# Nanobody design against an enoyl-CoA hydratase

This site on an enoyl-CoA hydratase from unclassified Betaproteobacteria posed a problem of mixed chemistry. Its hydrophobic side chains lay among lysines and arginines, so a binder had to cover nonpolar surface while accommodating positive charge.

Target sequence: MSLIVEKRGAVGWIVLNQPQKRNAINDAMWRGIPEAMARFDADREVRCVAFRGAGTEAFASGADISEFAKIRAERAAVAHYDDLLDRVLHSIQGSPKPSVAMIYGFCMGGGLEIALACDLRYCGRSGQFGIPAAKLGLAYSIEGHKRLLETVGHARAREIMFLGRRYPAEEALAMGLVHKVLADENLQGFVEDVIKTLVENAPLSIANSKTQIEEYVKACGAADQARMQAAIERCAKSADYEEGRRAFMEKRKPRFTGS

Starting nanobody: QVQLQESGGGLVQAGGSLRLSCAASGTDVEDNDMGWYRQAPGKERELVASILPNGVTFYADSVKGRFTISRDNAKNTVYLQMNSLKPEDTAVYYCAVEDEWYSFLPGGYYYWGQGTQVTVSS

This is the structural model for those sequences.
Amino acid sequence: MSLIVEKRGAVGWIVLNQPQKRNAINDAMWRGIPEAMARFDADREVRCVAFRGAGTEAFASGADISEFAKIRAERAAVAHYDDLLDRVLHSIQGSPKPSVAMIYGFCMGGGLEIALACDLRYCGRSGQFGIPAAKLGLAYSIEGHKRLLETVGHARAREIMFLGRRYPAEEALAMGLVHKVLADENLQGFVEDVIKTLVENAPLSIANSKTQIEEYVKACGAADQARMQAAIERCAKSADYEEGRRAFMEKRKPRFTGS
Amino acid sequence: QVQLQESGGGLVQAGGSLRLSCAASGTDVEDNDMGWYRQAPGKERELVASILPNGVTFYADSVKGRFTISRDNAKNTVYLQMNSLKPEDTAVYYCAVEDEWYSFLPGGYYYWGQGTQVTVSS
């Protein structure tokens, strides 16, 4: 299967699985990601979603090259592809659960867009990043530009989009594309520790922070005050908030349940 | 015009070593993704090793720890050092160059050498 979706304890794993094609993203993978996110969002046992590519050569290289000319030759197909991409990005960004991208090797085009939609991005020294739309003559999507701008600011976004260059891991870190670079052999252990922390922390507190951050990022347009207030109230009225206070007074580690 | 010339293949006993060389002209090995592929009889051509301009390397699982890709920019040459050879390594080995930017695309290598035969006897 080109998309592997696995629940591993409290973690929902989504693996981009076309290693012979540097995990190029086909139609089934684009359609499968929102379905996987919906499944994990509904599963109360899942506290974190994690993304990776199969193997260590690539996270994902973008769209399959055999589909590229076909997609661009038809106007209706182009609109359909942009809709699929938009649904993927919104499914990750709109999830109440934190998401982590674990990145080895190539993370390009649509693959980088998936990684940017995740809350956290960590890569190995093998990491290679870029959006080569300008080199391919592609009109890159509105949502793709928006998420990139939100992540790296307009100055870096202009460089990335106008030059269409490939950037190694250390440059990607300097641009703000990733949170940290590690030696490839250390990446998995580090990401597992991050995931452990996310799983142990209060799920409603994380969801509140994610919601508020997403709303402020959207506030170049109108931010939704009612949605932000509802997230605050859910967290403040939770059993987890009460457990956090009690555990602090009792000088013990809290036990959060997501309720 | 890009040309790639492989050399260093031959017959070797299992456990032995070979060093393949790929001399490039019409392109700079320093600026491009360079790779070694192999094709055994009846099988698809597969990646063996690649080296990127910034020095990052990738290896097939079957050769990791035994093979080393390297380059000499002054000689515009890429090497594949093959140690602890096994009969399963028997194949025609091809040098390939790909534009750095298109290396993320499936089947994106643009130029191939003619190939050099490696035969590992048991």

All structures and binding outcomes were computed, and none was measured. Numbering is sequential along each chain, not by an antibody scheme. Residues belong to the nanobody unless marked as the target's. Each candidate was made from, and compared with, the parent sequence, the best design up to that point.

(1) From what the model said, changing Trp101 to Tyr, Pro106 to Ala and Tyr110 to Arg, all in CDR3, likely enhanced binding. Tyr101 still lay against target Lys135, but also hydrogen-bonded to its backbone and reached target Lys253 and Pro254. Position 106 traded target Lys21 and Ile65 for Ser61. The gains at 101 may have outweighed placing Arg110 near the like charge of target Arg22. All three changes were carried forward.

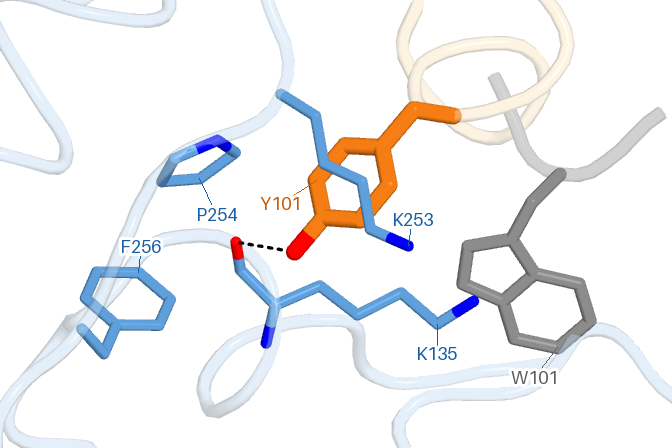
Trp101 to Tyr beside target Lys135, Lys253 and Pro254, with the old binder laid onto the new pose (old side chain gray, new orange, target blue). Throughout, dashed lines are the polar contacts of just the one model drawn; the discussion ignores those that don't recur across predictions.

(2) Following Phe58 to Met in CDR2 and Tyr109 to Asp in CDR3, the target was predicted to be bound less well. Phe58 had covered target Thr56, Glu57, Gly105, Phe106 and Ser126, whereas Met reached only Ser126. Asp109 formed a salt bridge with target Lys251 but lost the tyrosine's packing and backbone hydrogen bond with target Phe248. The added charge pairing apparently did not repay these losses.

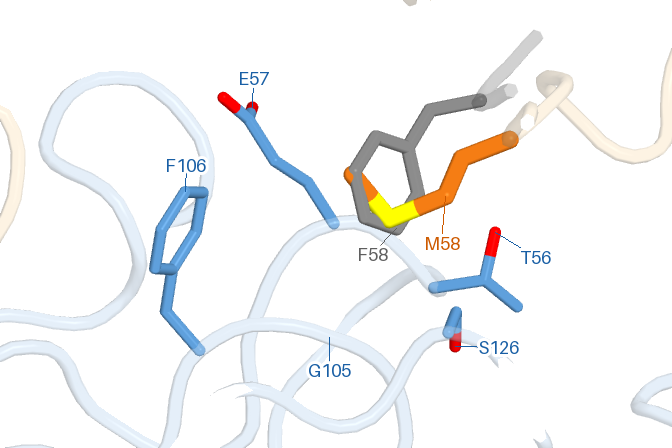
Phe58 to Met, with target Glu57, Phe106 and Ser126.

(3) Asp33 to Trp in CDR1, Phe58 to Arg and Tyr109 to Leu: a far worse predicted binder. The model could not place it reliably, so its contacts were unknown. The changes removed Asp33's salt bridge to target Arg166 along with two aromatic rings at the interface.

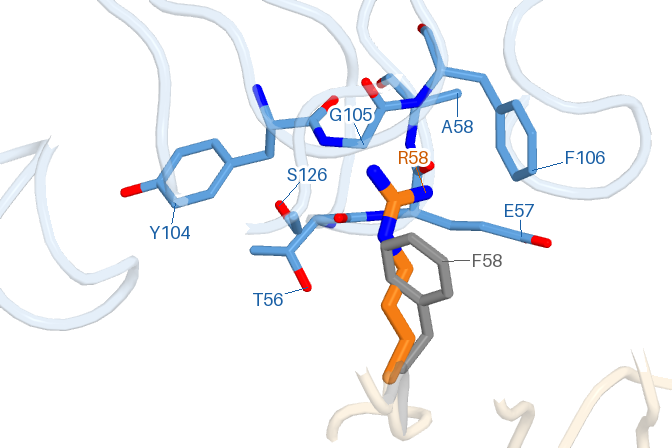
Phe58 to Arg laid onto the parent's pose, near target Glu57, Phe106 and Ser126.

(4) According to the model, Pro53 to Val, Tyr102 to His and Tyr109 to Phe likely diminished binding. Position 53 only grazed target Arg166 either way. His102 kept target Phe248 but lost Leu136 and a hydrogen bond to the Arg252 backbone. Phe109, lacking a hydroxyl, lost its bond to the target Phe248 backbone. Both tyrosines may have contributed through polar as well as nonpolar contacts.

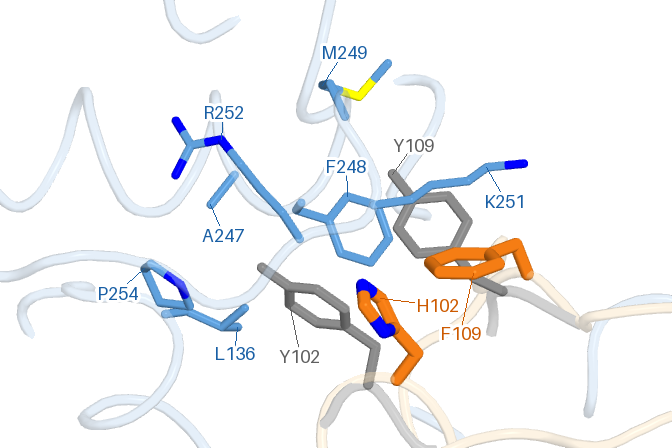
Tyr102 to His and Tyr109 to Phe, with target Leu136, Phe248, Lys251 and Arg252.

(5) After Phe104 to Glu, Ala106 to Arg and Arg110 to Phe, binding was expected to be weaker than the parent's. Phe104 had nestled against target Met108, Pro132, Lys135 and Leu136. Glu paired with Lys135 but lost Leu136, and neighbouring Tyr102 and Leu105 lost hydrophobic contacts too, suggesting that a charge suited this patch poorly. Arg106 stayed at target Ser61, and Phe110 found no lasting partner.

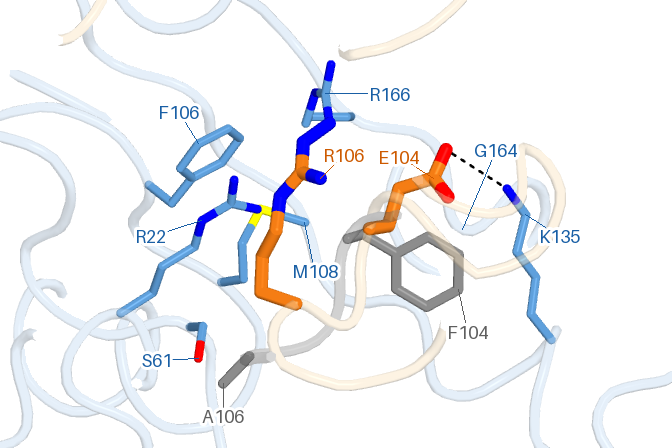
Phe104 to Glu and Ala106 to Arg, with target Ser61, Met108 and Lys135.

(6) Asp33 to Trp, Val56 to Tyr and Tyr109 to Val: much poorer computed binding. No dependable pose emerged. As in candidate 3, the acid facing target Arg166 and the tyrosine at 109 were removed together, so their effects could not be separated.

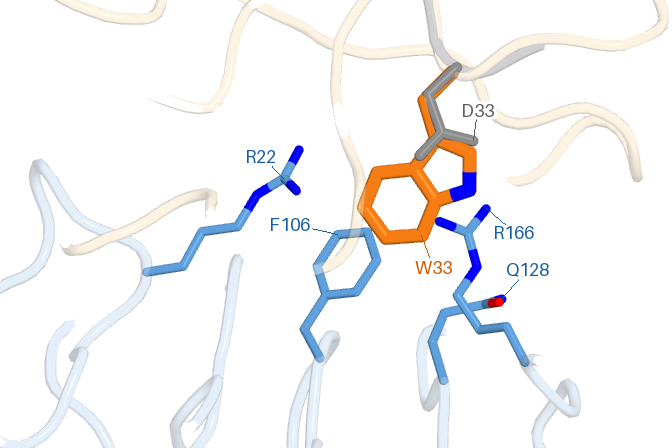
Asp33 to Trp laid onto the parent's pose, near target Arg22, Phe106 and Arg166.

(7) The model indicated that Leu52 to Ile, Tyr101 to Arg and Arg110 to Ser likely reduced binding greatly. The pose was again uncertain. Leu52 had rested against target Phe106 and Gln128, and Tyr101 between target Lys135 and Lys253, where an arginine might be repelled.

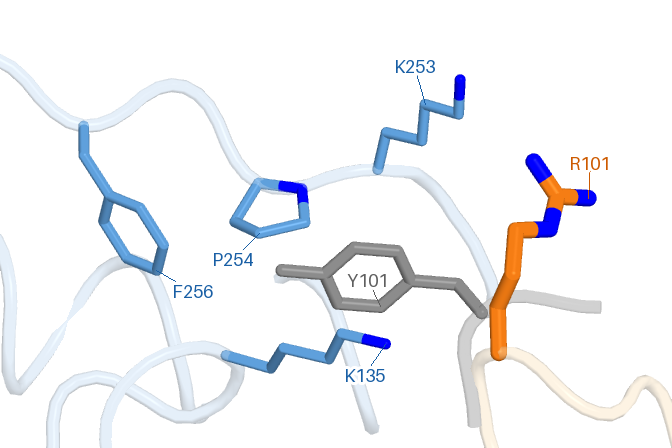
Tyr101 to Arg, with target Lys135, Lys253 and Pro254.

(8) Following Glu98 to Ala and Gly107 to Asp in CDR3, the target was predicted to be bound better than by the parent sequence. Ala98 gave up a salt bridge with target Arg22, and Asp107 merely brushed target Phe248. However, the Leu105 backbone gained a hydrogen bond to target Arg22 and Ala106 met target Lys21, while some packing was lost elsewhere. The benefit may have come from the loop resettling. Both changes were kept.

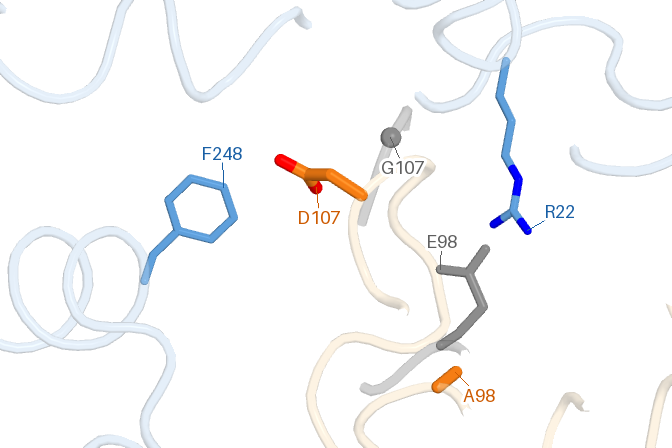
Glu98 to Ala and Gly107 to Asp, with target Arg22 and Phe248.

(9) Tyr102 to Gln, Asp107 to Trp and Arg110 to Leu: a worse predicted binder. Trp107 spread over target Lys21, Ile65, Ser66 and Phe248, but Gln102 lost the tyrosine's hold on target Leu136, Phe248 and Arg252. Leu110 left target Lys251, and Tyr101 lost its hydrogen bond to the target. The added surface seemingly could not compensate.

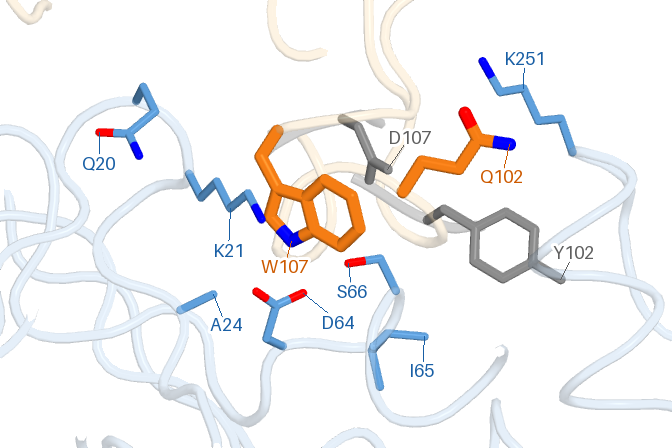
Asp107 to Trp and Tyr102 to Gln, with target Lys21, Ile65 and Lys251.

(10) From the model's output, Asn54 to Tyr, Phe104 to Val and Tyr109 to Glu likely weakened binding. Tyr54 settled against target Pro168 and Glu109 paired with target Lys251. The smaller Val104, though, exchanged target Leu136 for Arg166, and hydrogen bonds from Ser103 and Leu105 to the target's arginines disappeared. The loop may have needed the larger ring to stay seated.

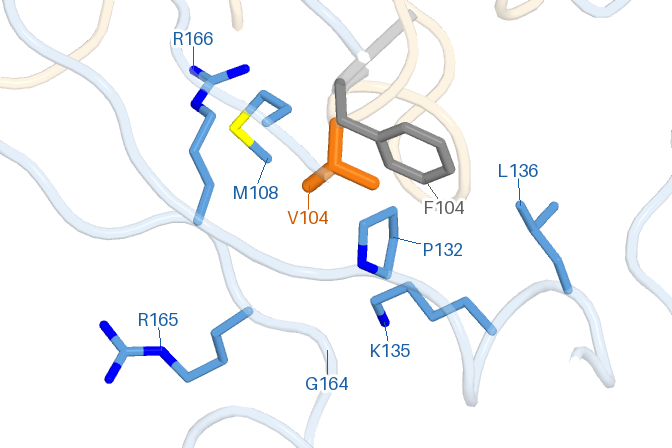
Phe104 to Val, with target Met108, Pro132, Leu136 and Arg166.

(11) With Asn54 to Ser, Phe58 to Val and Phe104 to Gln, the target was expected to be bound far less well. The model found no convincing arrangement. Asn54 had made little contact, so losing the phenylalanines, each covering a separate patch, was the likelier cause.

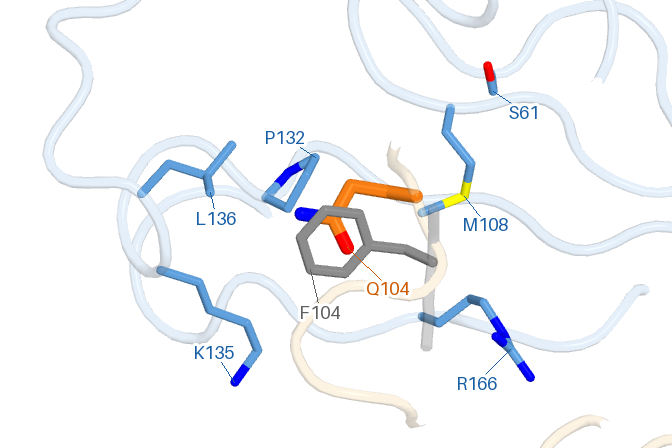
Phe104 to Gln, with target Met108, Pro132 and Leu136.

(12) Asp33 to Tyr, Leu52 to Phe and Leu105 to Phe: a far worse binder in the model. Tyr33 lay against target Arg22 and Phe106 but lost the salt bridge to Arg166, which Phe52 now touched. Phe105 exchanged target Ile65 for Leu136, while Tyr102 lost Leu136 and Tyr101 its hydrogen bond. The extra rings may have displaced existing contacts.

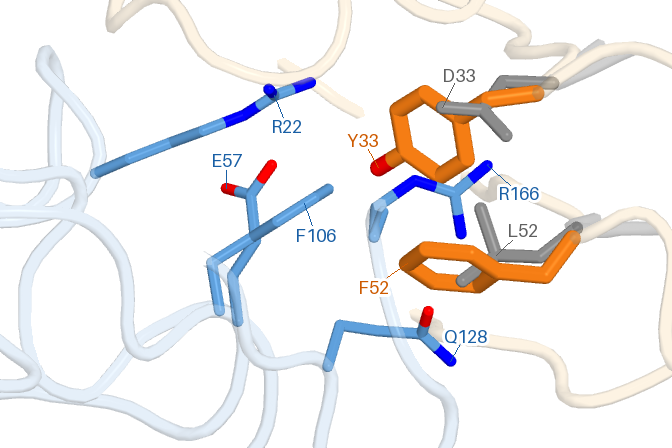
Leu52 to Phe and Asp33 to Tyr, with target Arg22, Phe106 and Arg166.

(13) By the model's account, Pro53 to Thr, Phe58 to Met and Ser103 to Trp likely enhanced binding. Trp103 gave up the serine's hydrogen bonds to target Arg166 but packed against Phe106, Met108 and Arg166, retaining its backbone bond to Arg22. Unlike in candidate 2, Met58 held target Glu57 and Phe106 as well as Ser126. Thr53 stayed peripheral. The tryptophan's packing was a plausible cause, though untested alone, and all three changes entered the parent sequence.

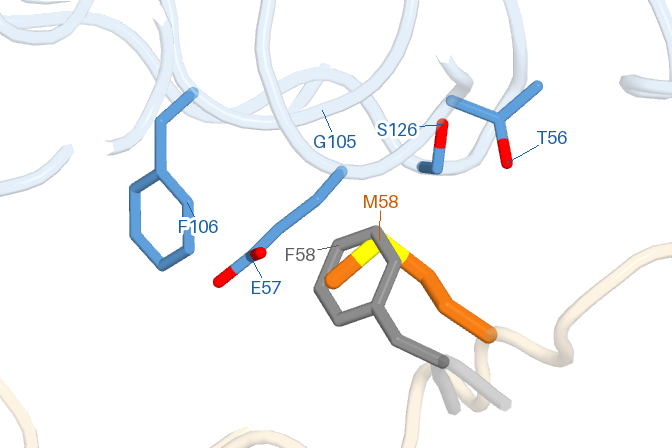
Phe58 to Met, with target Glu57, Phe106 and Ser126.

(14) After Tyr101 to Trp, Phe104 to Leu and Arg110 to Trp, predicted binding fell far below the parent's. Trp101 lost target Pro254 and the bond to the Lys135 backbone. Leu104 kept target Pro132 but not Lys135 or Leu136, suggesting that hydrophobicity alone was insufficient there. Trp110 made no stable contact.

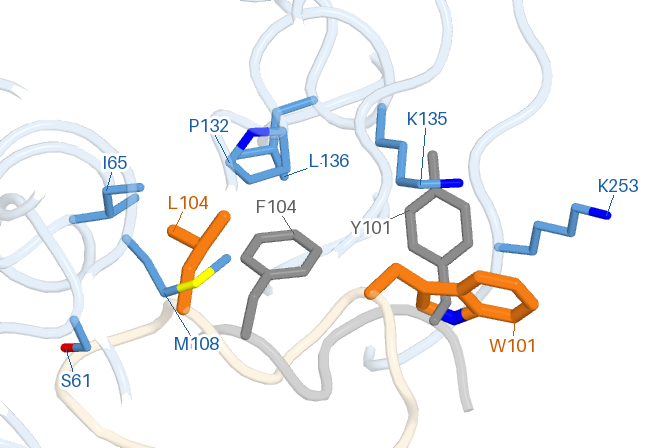
Phe104 to Leu and Tyr101 to Trp, with target Pro132, Lys135, Leu136 and Lys253.

(15) Asp33 to Leu, Phe104 to Gly and Ala106 to Val: a much worse predicted binder. No reliable pose was available to explain it. The changes removed both the salt bridge to target Arg166 and the ring against target Pro132 and Leu136, and added bulk beside target Lys21.

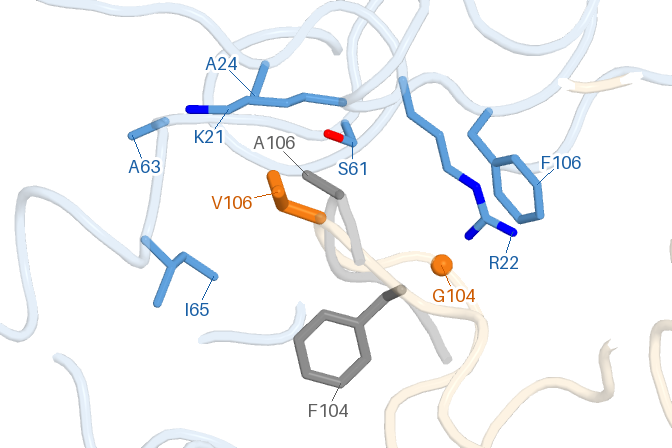
Phe104 to Gly and Ala106 to Val, with target Lys21, Arg22 and Ser61.

(16) The model suggested that Tyr102 to Trp and Tyr109 to Arg likely diminished binding. Trp102 kept the tyrosine's contacts and added target Ala247 and Pro254. Position 109, by now only lightly engaged, gained target Phe248 and Lys251. These contacts did not explain the decline, although Arg109 near target Lys251 and Arg110 near target Arg22 may have brought repulsion.

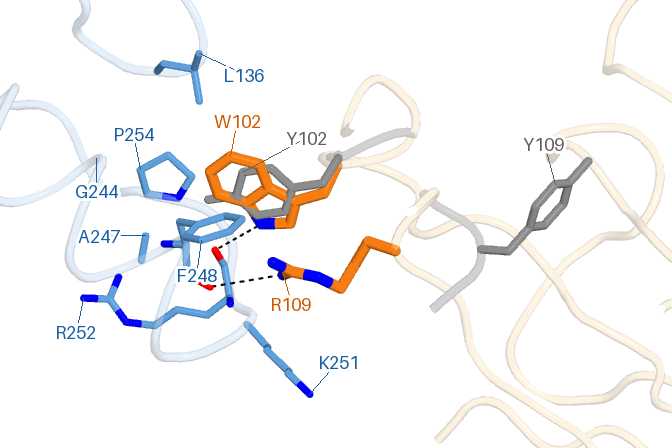
Tyr102 to Trp and Tyr109 to Arg, with target Leu136, Phe248, Lys251 and Pro254.

Candidate 13 was the best overall, with a confidently modelled interface and far better predicted binding than the start. It combined the changes from candidates 1, 8 and 13.

Final nanobody: QVQLQESGGGLVQAGGSLRLSCAASGTDVEDNDMGWYRQAPGKERELVASILTNGVTMYADSVKGRFTISRDNAKNTVYLQMNSLKPEDTAVYYCAVADEYYWFLADGYRYWGQGTQVTVSS

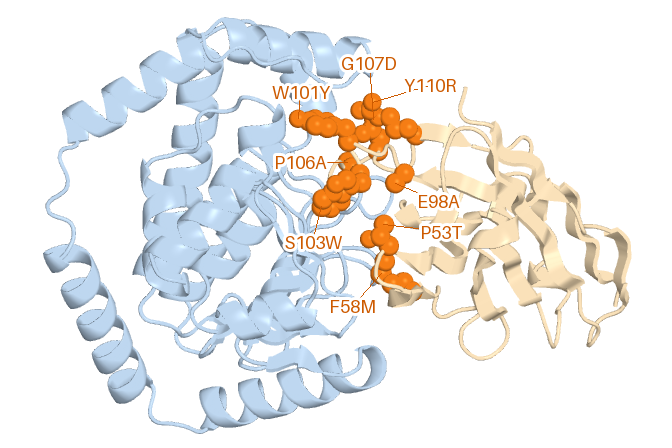
The final complex, with the target pale blue, the binder pale orange and side chains differing from the start as orange spheres.

The predictions favored an aromatic CDR3 that also made backbone hydrogen bonds. Tyr101 and Tyr102 bonded to the backbone of target Lys135 and Arg252, Trp103 covered target Phe106 and Met108, and Phe104 covered target Pro132 and Leu136. Leu105 lay against target Ile65 and Phe248, followed by a small residue at 106, and the backbone at 103 and 105 engaged target Arg22. Outside CDR3, the favored design paired an acid at 33 with target Arg166 and placed hydrophobic side chains at 52, 56 and 58 near target Gln128, Ser126 and Phe106.

The predictions argued against replacing Asp33, Tyr102, Phe104 or Tyr109, trading aromatic packing for salt bridges, or adding positive charge beside the target's lysines. Because changes always came in groups, each of these preferences remained an inference.